User: The target is a plant expansin from Russulales.

Target sequence: MADANKYTGYSRRHRGMARLSSSEMSSDALQKRFDNARFTFYDVSKGACGTTNVASDFVVALNSDQYGDGYPGPHCGETITITANGKTTTAVIEDECPGCPYAGLDLSRGLFDFFADESAGVIYGSWDFTNGN

Starting nanobody, numbered sequentially: QVQLVESGGGLVQAGGSLRLSCAASGSISNIIAMGWYRQAPGKQRELVAAIENDGTTNYADSVKGRFTISRDNAKNTVYLQMNSLKPGDTAVYYCNLEQRGGRRPAFYWGQGTQVTVSS

Computed backbone of the complex, before any changes:
Amino acid sequence: MADANKYTGYSRRHRGMARLSSSEMSSDALQKRFDNARFTFYDVSKGACGTTNVASDFVVALNSDQYGDGYPGPHCGETITITANGKTTTAVIEDECPGCPYAGLDLSRGLFDFFADESAGVIYGSWDFTNGN
Amino acid sequence: QVQLVESGGGLVQAGGSLRLSCAASGSISNIIAMGWYRQAPGKQRELVAAIENDGTTNYADSVKGRFTISRDNAKNTVYLQMNSLKPGDTAVYYCNLEQRGGRRPAFYWGQGTQVTVSS
Repeated sequence: MADANKYTGYSRRHRGMARLSSSEMSSDALQKRFDNARFTFYDVSKGACGTTNVASDFVVALNSDQYGDGYPGPHCGETITITANGKTTTAVIEDECPGCPYAGLDLSRGLFDFFADESAGVIYGSWDFTNGN
Repeated sequence: QVQLVESGGGLVQAGGSLRLSCAASGSISNIIAMGWYRQAPGKQRELVAAIENDGTTNYADSVKGRFTISRDNAKNTVYLQMNSLKPGDTAVYYCNLEQRGGRRPAFYWGQGTQVTVSS
């Protein structure tokens, strides 16, 4: 109920604009980063995007507020850039996390292990759509 | 199943204080974290504060120095002490509990408690 938030993430994000123009990528592009995001891990398998993944794949389940509607959802297959614990890498959205809060991600174990030991259970960081979506 | 019951919300003048409580009951095991999120009208639900099972805390920048999260492990209860409240803190505050489950972490949310800060 409370997870059914109709407000999309960052209202000032301009969809699909060419990122070749530096002036158009100024302050608006900076608002696409999702800060203080909660990162957990889970056991991947066949996800909401219709792909089947294994633990070593760098994939995420996206919180339902940002995942959108459908199988596949609008962001399925998109690459995101994730930073936590002083490390940065990319991953692909391949699943939906209904329990995750807005901006939250549930990481494949291999992806989580890149950032932290699994005994941590949860870590916090930032992420954005690599292509500015 | 896990149930979360929030209490302590209400109307308070700017500069005032409130203490929120959230009691968890049911099939509780292997807690990863408990915490508080909030949602104001027209905004996305956002992290306010979280406390991990080992006591590590995380706060949103907007509340650091004003809010304190704590937990009573014996009661499976998390508290949010909110000091120096501002009108911008007006929101529904939701308690959250995450525990290690089978294939995925299990996430639980409370019903929410309204906090209204008047000028």

Advisor: All structures and binding effects here are computed estimates, and confirming them would take experiments.

User: What's the likely effect of R100M+F107Q?

Advisor: Likely a large loss in binding, so the starting design remains the incumbent. In its CDR3 loop, Arg100 lies against target Phe41 and hydrogen-bonds to its backbone, while Phe107 rests on target Gly99 and Cys100. The mutant has no reliable pose, but methionine cannot donate that bond and glutamine lacks the ring, so either could be responsible.

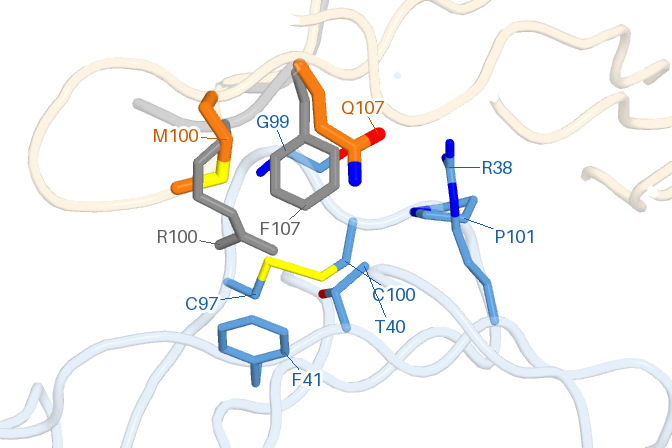
R100M+F107Q overlaid on the incumbent's pose, with old side chains gray, new ones orange and target residues, including Phe41, Gly99 and Cys100, blue. Here and below, any dashes link polar atoms that lie close in one sampled model; the text goes by what most predictions agree on, which may be fewer bonds.

User: Is N58D+R100K better, worse or the same as the incumbent?

Advisor: Far worse, by prediction, with no dependable pose. Binder Asn58, in CDR2, touches target Tyr124, and aspartate may bring an unwelcome charge beside that ring. Lysine keeps binder Arg100's charge but lacks its flat, hydrogen-bonding guanidinium group. The two effects cannot be separated.

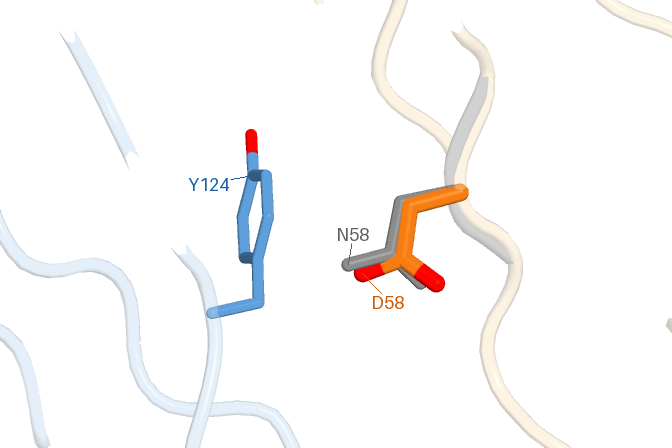
N58D overlaid on the incumbent's pose near target Tyr124.

User: Explain what R100V+F107V does to binding.

Advisor: It is predicted to impair binding severely, leaving the pose uncertain. Short valines probably cannot reach target Phe41, Gly99 and Cys100 as the binder's arginine and phenylalanine do. Every mutant so far loses Arg100, which suggests it matters, though each carries another replacement too.

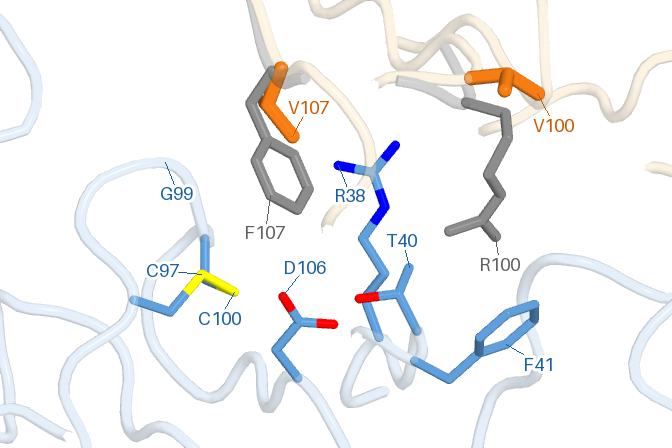
R100V+F107V overlaid on the incumbent's pose near target Phe41, Gly99 and Cys100.

User: In the model, does N58A+E98W tighten or loosen the complex?

Advisor: It greatly loosens the modelled complex, and no convincing pose emerges. Binder Glu98, in CDR3, forms a salt bridge with target Arg38, which bulky, neutral tryptophan cannot do. Alanine also offers target Tyr124 less surface than binder Asn58 does.

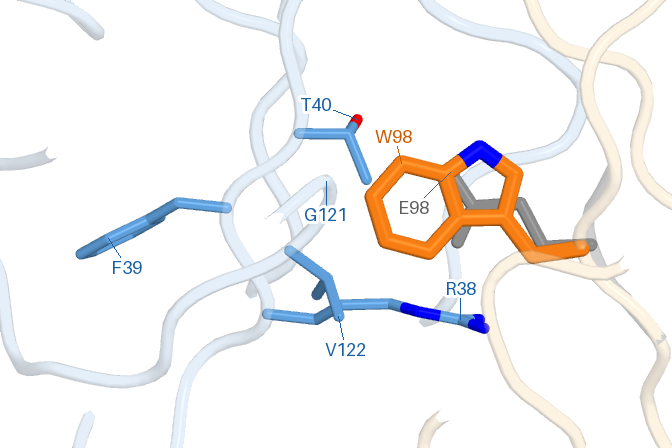
E98W overlaid on the incumbent's pose near target Arg38, Thr40 and Val122.

User: What's the likely effect of N58H+E98D?

Advisor: Likely a large gain in binding, making this the incumbent. Binder His58 keeps the contact with target Tyr124, and Asp98 keeps the bridge to target Arg38. The pose shifts: the binder's framework Leu47 reaches target Asn36, and its Phe107 leaves target Gly99. A ring beside the tyrosine and a shorter acid may seat the binder better, but neither earns the credit alone.

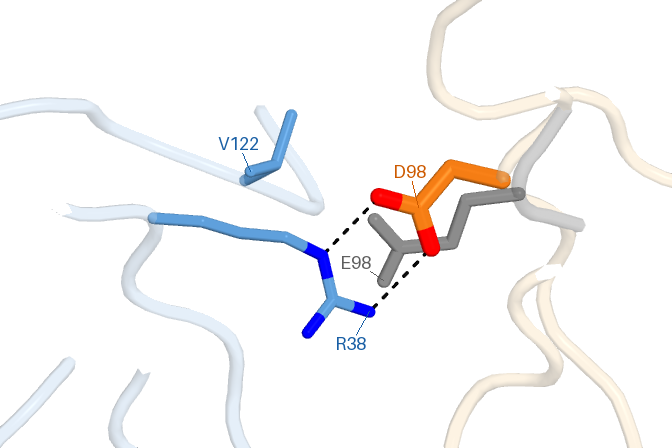
E98D near target Arg38 and Val122, with the old binder overlaid on the new pose.

User: Is Q99R+P105T better, worse or the same?

Advisor: Better, by prediction, so it becomes the incumbent. Binder position 99, in CDR3, has no lasting target contact either way. Nearby Thr105 retains proline's contact with target Thr40 and adds a hydrogen bond to the target's Gly121 backbone, which proline cannot donate. That may outweigh the contacts lost between binder Glu52 and target Val122, and between binder Arg103 and target Tyr42 and Ser45.

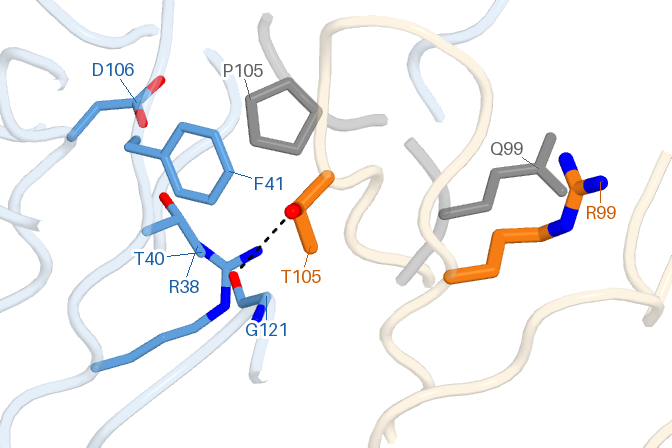
Q99R+P105T near target Thr40, Phe41 and Gly121.

User: Explain what D98F+F107L does to binding.

Advisor: It sharply impairs predicted binding, with no trustworthy pose, so the incumbent stays. Phenylalanine cannot replace binder Asp98's salt bridge to target Arg38, echoing the tryptophan mutant. Leucine also removes the binder's Phe107 ring, which now lies against target Arg38 and Pro101.

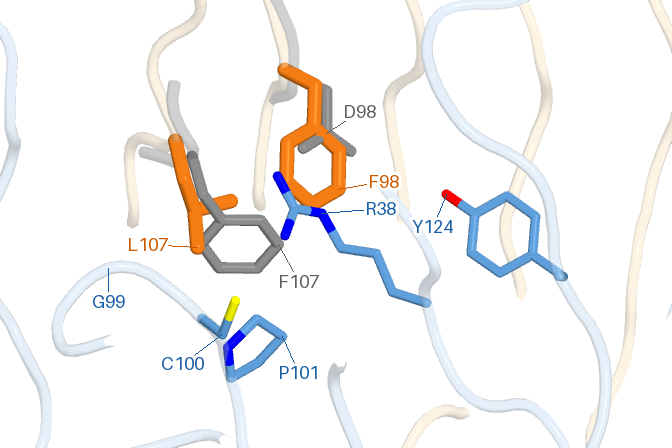
D98F+F107L overlaid on the incumbent's pose near target Arg38 and Pro101.

User: Does I32D+A50D tighten or loosen the modelled complex?

Advisor: It loosens it drastically, and the model finds no credible pose. Binder Ile32, in CDR1, covers target Gly121 and Val122, while Ala50, in CDR2, meets target Tyr124. Burying acids against these largely nonpolar surfaces probably costs hydration without supplying a charged partner.

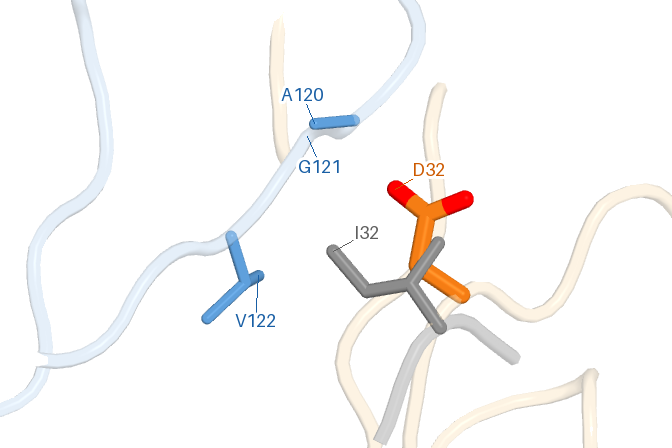
I32D near target Ala120, Gly121 and Val122.

User: What's the likely effect of I32T+R104V?

Advisor: Likely a large loss in binding. Binder Thr32 only grazes target Val122, where isoleucine fits snugly against it and Gly121. In CDR3, binder Arg104 just brushes target Tyr42, and valine brushes Phe41 and Tyr42. These modest changes don't readily explain so large a drop.

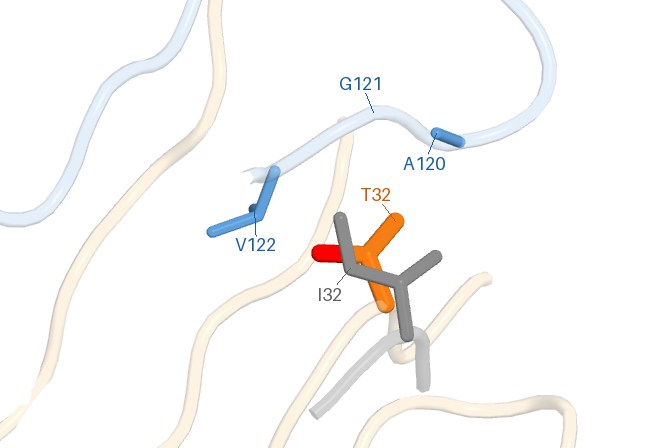
I32T near target Ala120, Gly121 and Val122.

User: Is I32T+R103K better, worse or the same?

Advisor: About the same, by prediction, so the incumbent stays. Binder Thr32 again makes only light contact, and in CDR3, Lys103 trades arginine's salt bridge with target Asp43 for glancing contacts with Phe41, Tyr42 and Asp43. The pose shifts and binder Asp98 settles against target Arg38, perhaps compensating. Since I32T is tolerated here, R104V looks the likelier cause of the previous loss.

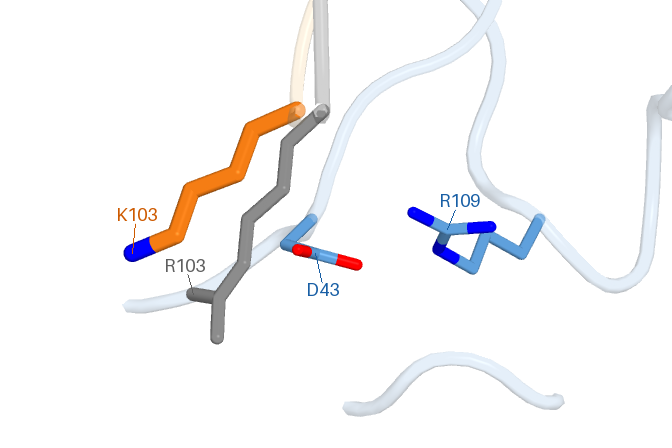
R103K near target Asp43 and Arg109.

User: Explain what I32L+A50L does to binding.

Advisor: It impairs predicted binding. Binder Leu32 still meets target Gly121 and Val122, and Leu50 still meets target Tyr124, but the pose moves. Binder Asp98 gains a hydrogen bond to that tyrosine, while binder Leu47 loses it and Arg100 lets go of target Phe41. The extra bulk at position 50 may push the binder out of place.

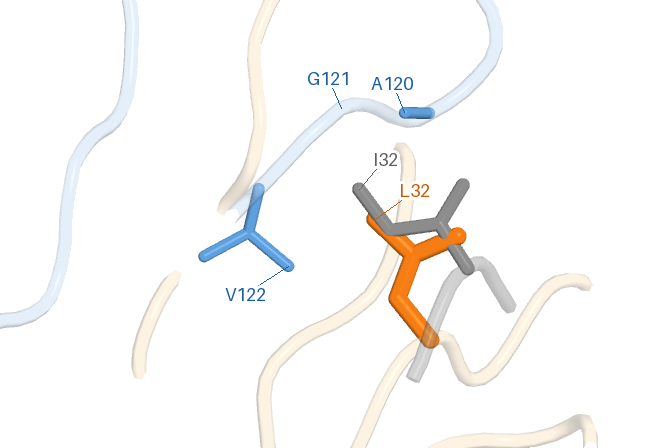
I32L near target Ala120, Gly121 and Val122.

User: In the model, does I31L+E52S tighten or loosen the complex?

Advisor: It tightens the modelled complex, giving a new incumbent. Binder Glu52, in CDR2, only skims target Val122 and Tyr124. Ser52 has no persistent target contact, nor does either residue at CDR1 position 31. Elsewhere, binder His58 gains a hydrogen bond to target Asn36. Removing an unpaired charge beside a nonpolar patch may help, though I31L could also contribute.

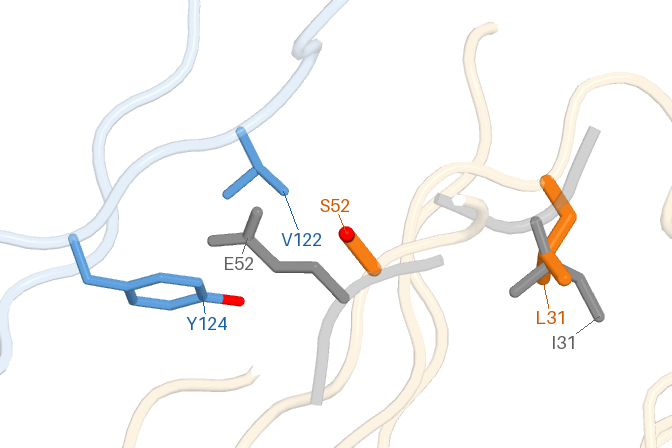
I31L+E52S near target Val122 and Tyr124.

User: What's the likely effect of H58Y+T105I?

Advisor: Likely no real change, so the incumbent stays. Binder Tyr58 preserves histidine's hydrogen bond to target Asn36 and contact with Tyr124. Binder Ile105 extends from target Thr40 to Phe41 and Gly121. Meanwhile, binder Arg100 leaves target Phe41 and the similarly charged Arg109, bonding to the target's Glu118 backbone instead. Gains and losses may cancel.

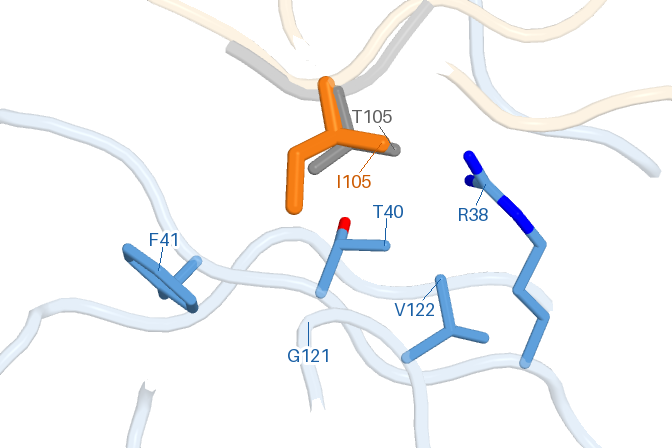
T105I near target Thr40, Phe41 and Gly121.

User: Is T56I+G101L better, worse or the same?

Advisor: The same, as far as the predictions tell, and neither replacement is kept. Binder positions 56, in CDR2, and 101, in CDR3, make no sustained target contact before or after, so the added hydrophobic surface apparently goes unused.

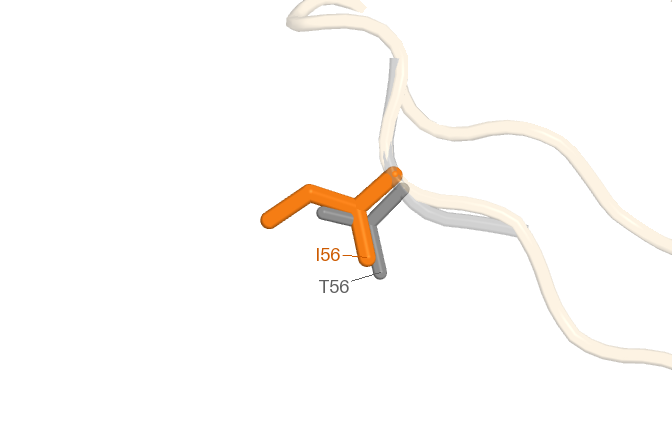
T56I, with no target residue close enough to draw.

User: Explain what T105S+F107L does to binding.

Advisor: It leaves predicted binding essentially unchanged, and the incumbent stands. Despite a shifted pose, binder Ser105 keeps the contact with target Thr40, and Leu107 keeps those with target Arg38 and Pro101. A ring thus seems dispensable at 107, pointing to D98F as the main problem in D98F+F107L.

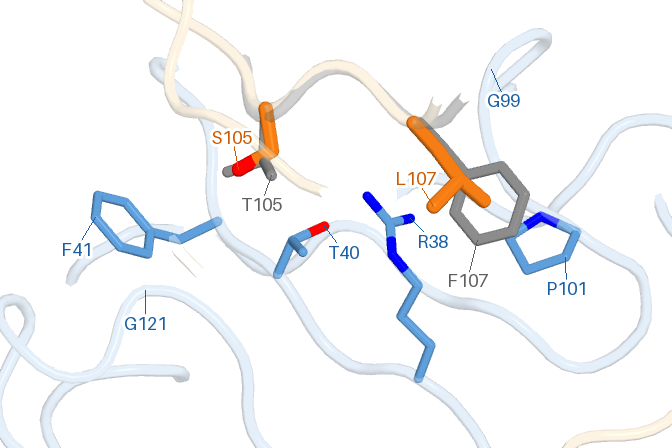
T105S+F107L near target Arg38, Thr40 and Pro101.

User: Does T105Y+A106W tighten or loosen the modelled complex?

Advisor: It loosens the modelled complex. Binder Tyr105 extends from target Thr40 to Phe41 and Gly121, hydrogen-bonding to the glycine's backbone. However, Trp106 loses alanine's faint contact with target Arg38, the pose shifts, and binder Arg103 leaves target Asp43. Two large rings may distort CDR3, so added contacts need not help.

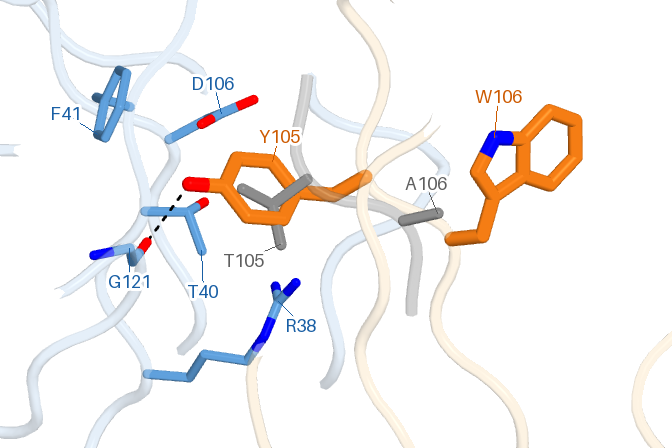
T105Y+A106W near target Arg38, Thr40, Phe41 and Gly121.

User: Which design comes out best overall?

Advisor: The one carrying I31L+E52S+N58H+E98D+Q99R+P105T, predicted to bind far better than the start, with a confidently modelled interface.

Its sequence: QVQLVESGGGLVQAGGSLRLSCAASGSISNLIAMGWYRQAPGKQRELVAAISNDGTTHYADSVKGRFTISRDNAKNTVYLQMNSLKPGDTAVYYCNLDRRGGRRTAFYWGQGTQVTVSS

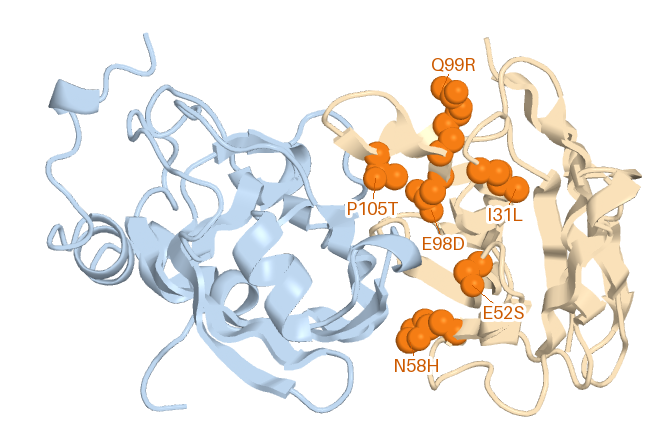
The whole final complex, with the target pale blue, the binder pale orange and side chains that differ from the start as orange spheres.

User: What does this target want from a binder?

Advisor: The predictions favor an acid at binder position 98 to pair with target Arg38, and histidine or tyrosine at 58 to meet target Tyr124 and Asn36. They favor keeping binder Arg100 against target Phe41, and Arg104, which in the best design touches target Tyr42 and forms a salt bridge with target Asp106. Binder Arg103, beside target Asp43, can apparently be lysine.

Nonpolar contacts complete the modelled interface: binder Ile32 on target Gly121 and Val122, a small Ala50 on target Tyr124, and phenylalanine or leucine at 107 on target Arg38 and Pro101. Threonine, serine or isoleucine at 105 suits target Thr40. The binder's framework contributes through Tyr37 and Trp109 on target Pro101, Gln44 on target Tyr102, and Leu47 on target Asn36 and Tyr124, though these positions are untested.

Because every replacement comes paired, single-position preferences are inferences. With that caveat, the predictions favor avoiding aromatics at binder position 98, acids facing target Val122 and Tyr124, extra bulk at 50, and large rings at both 105 and 106.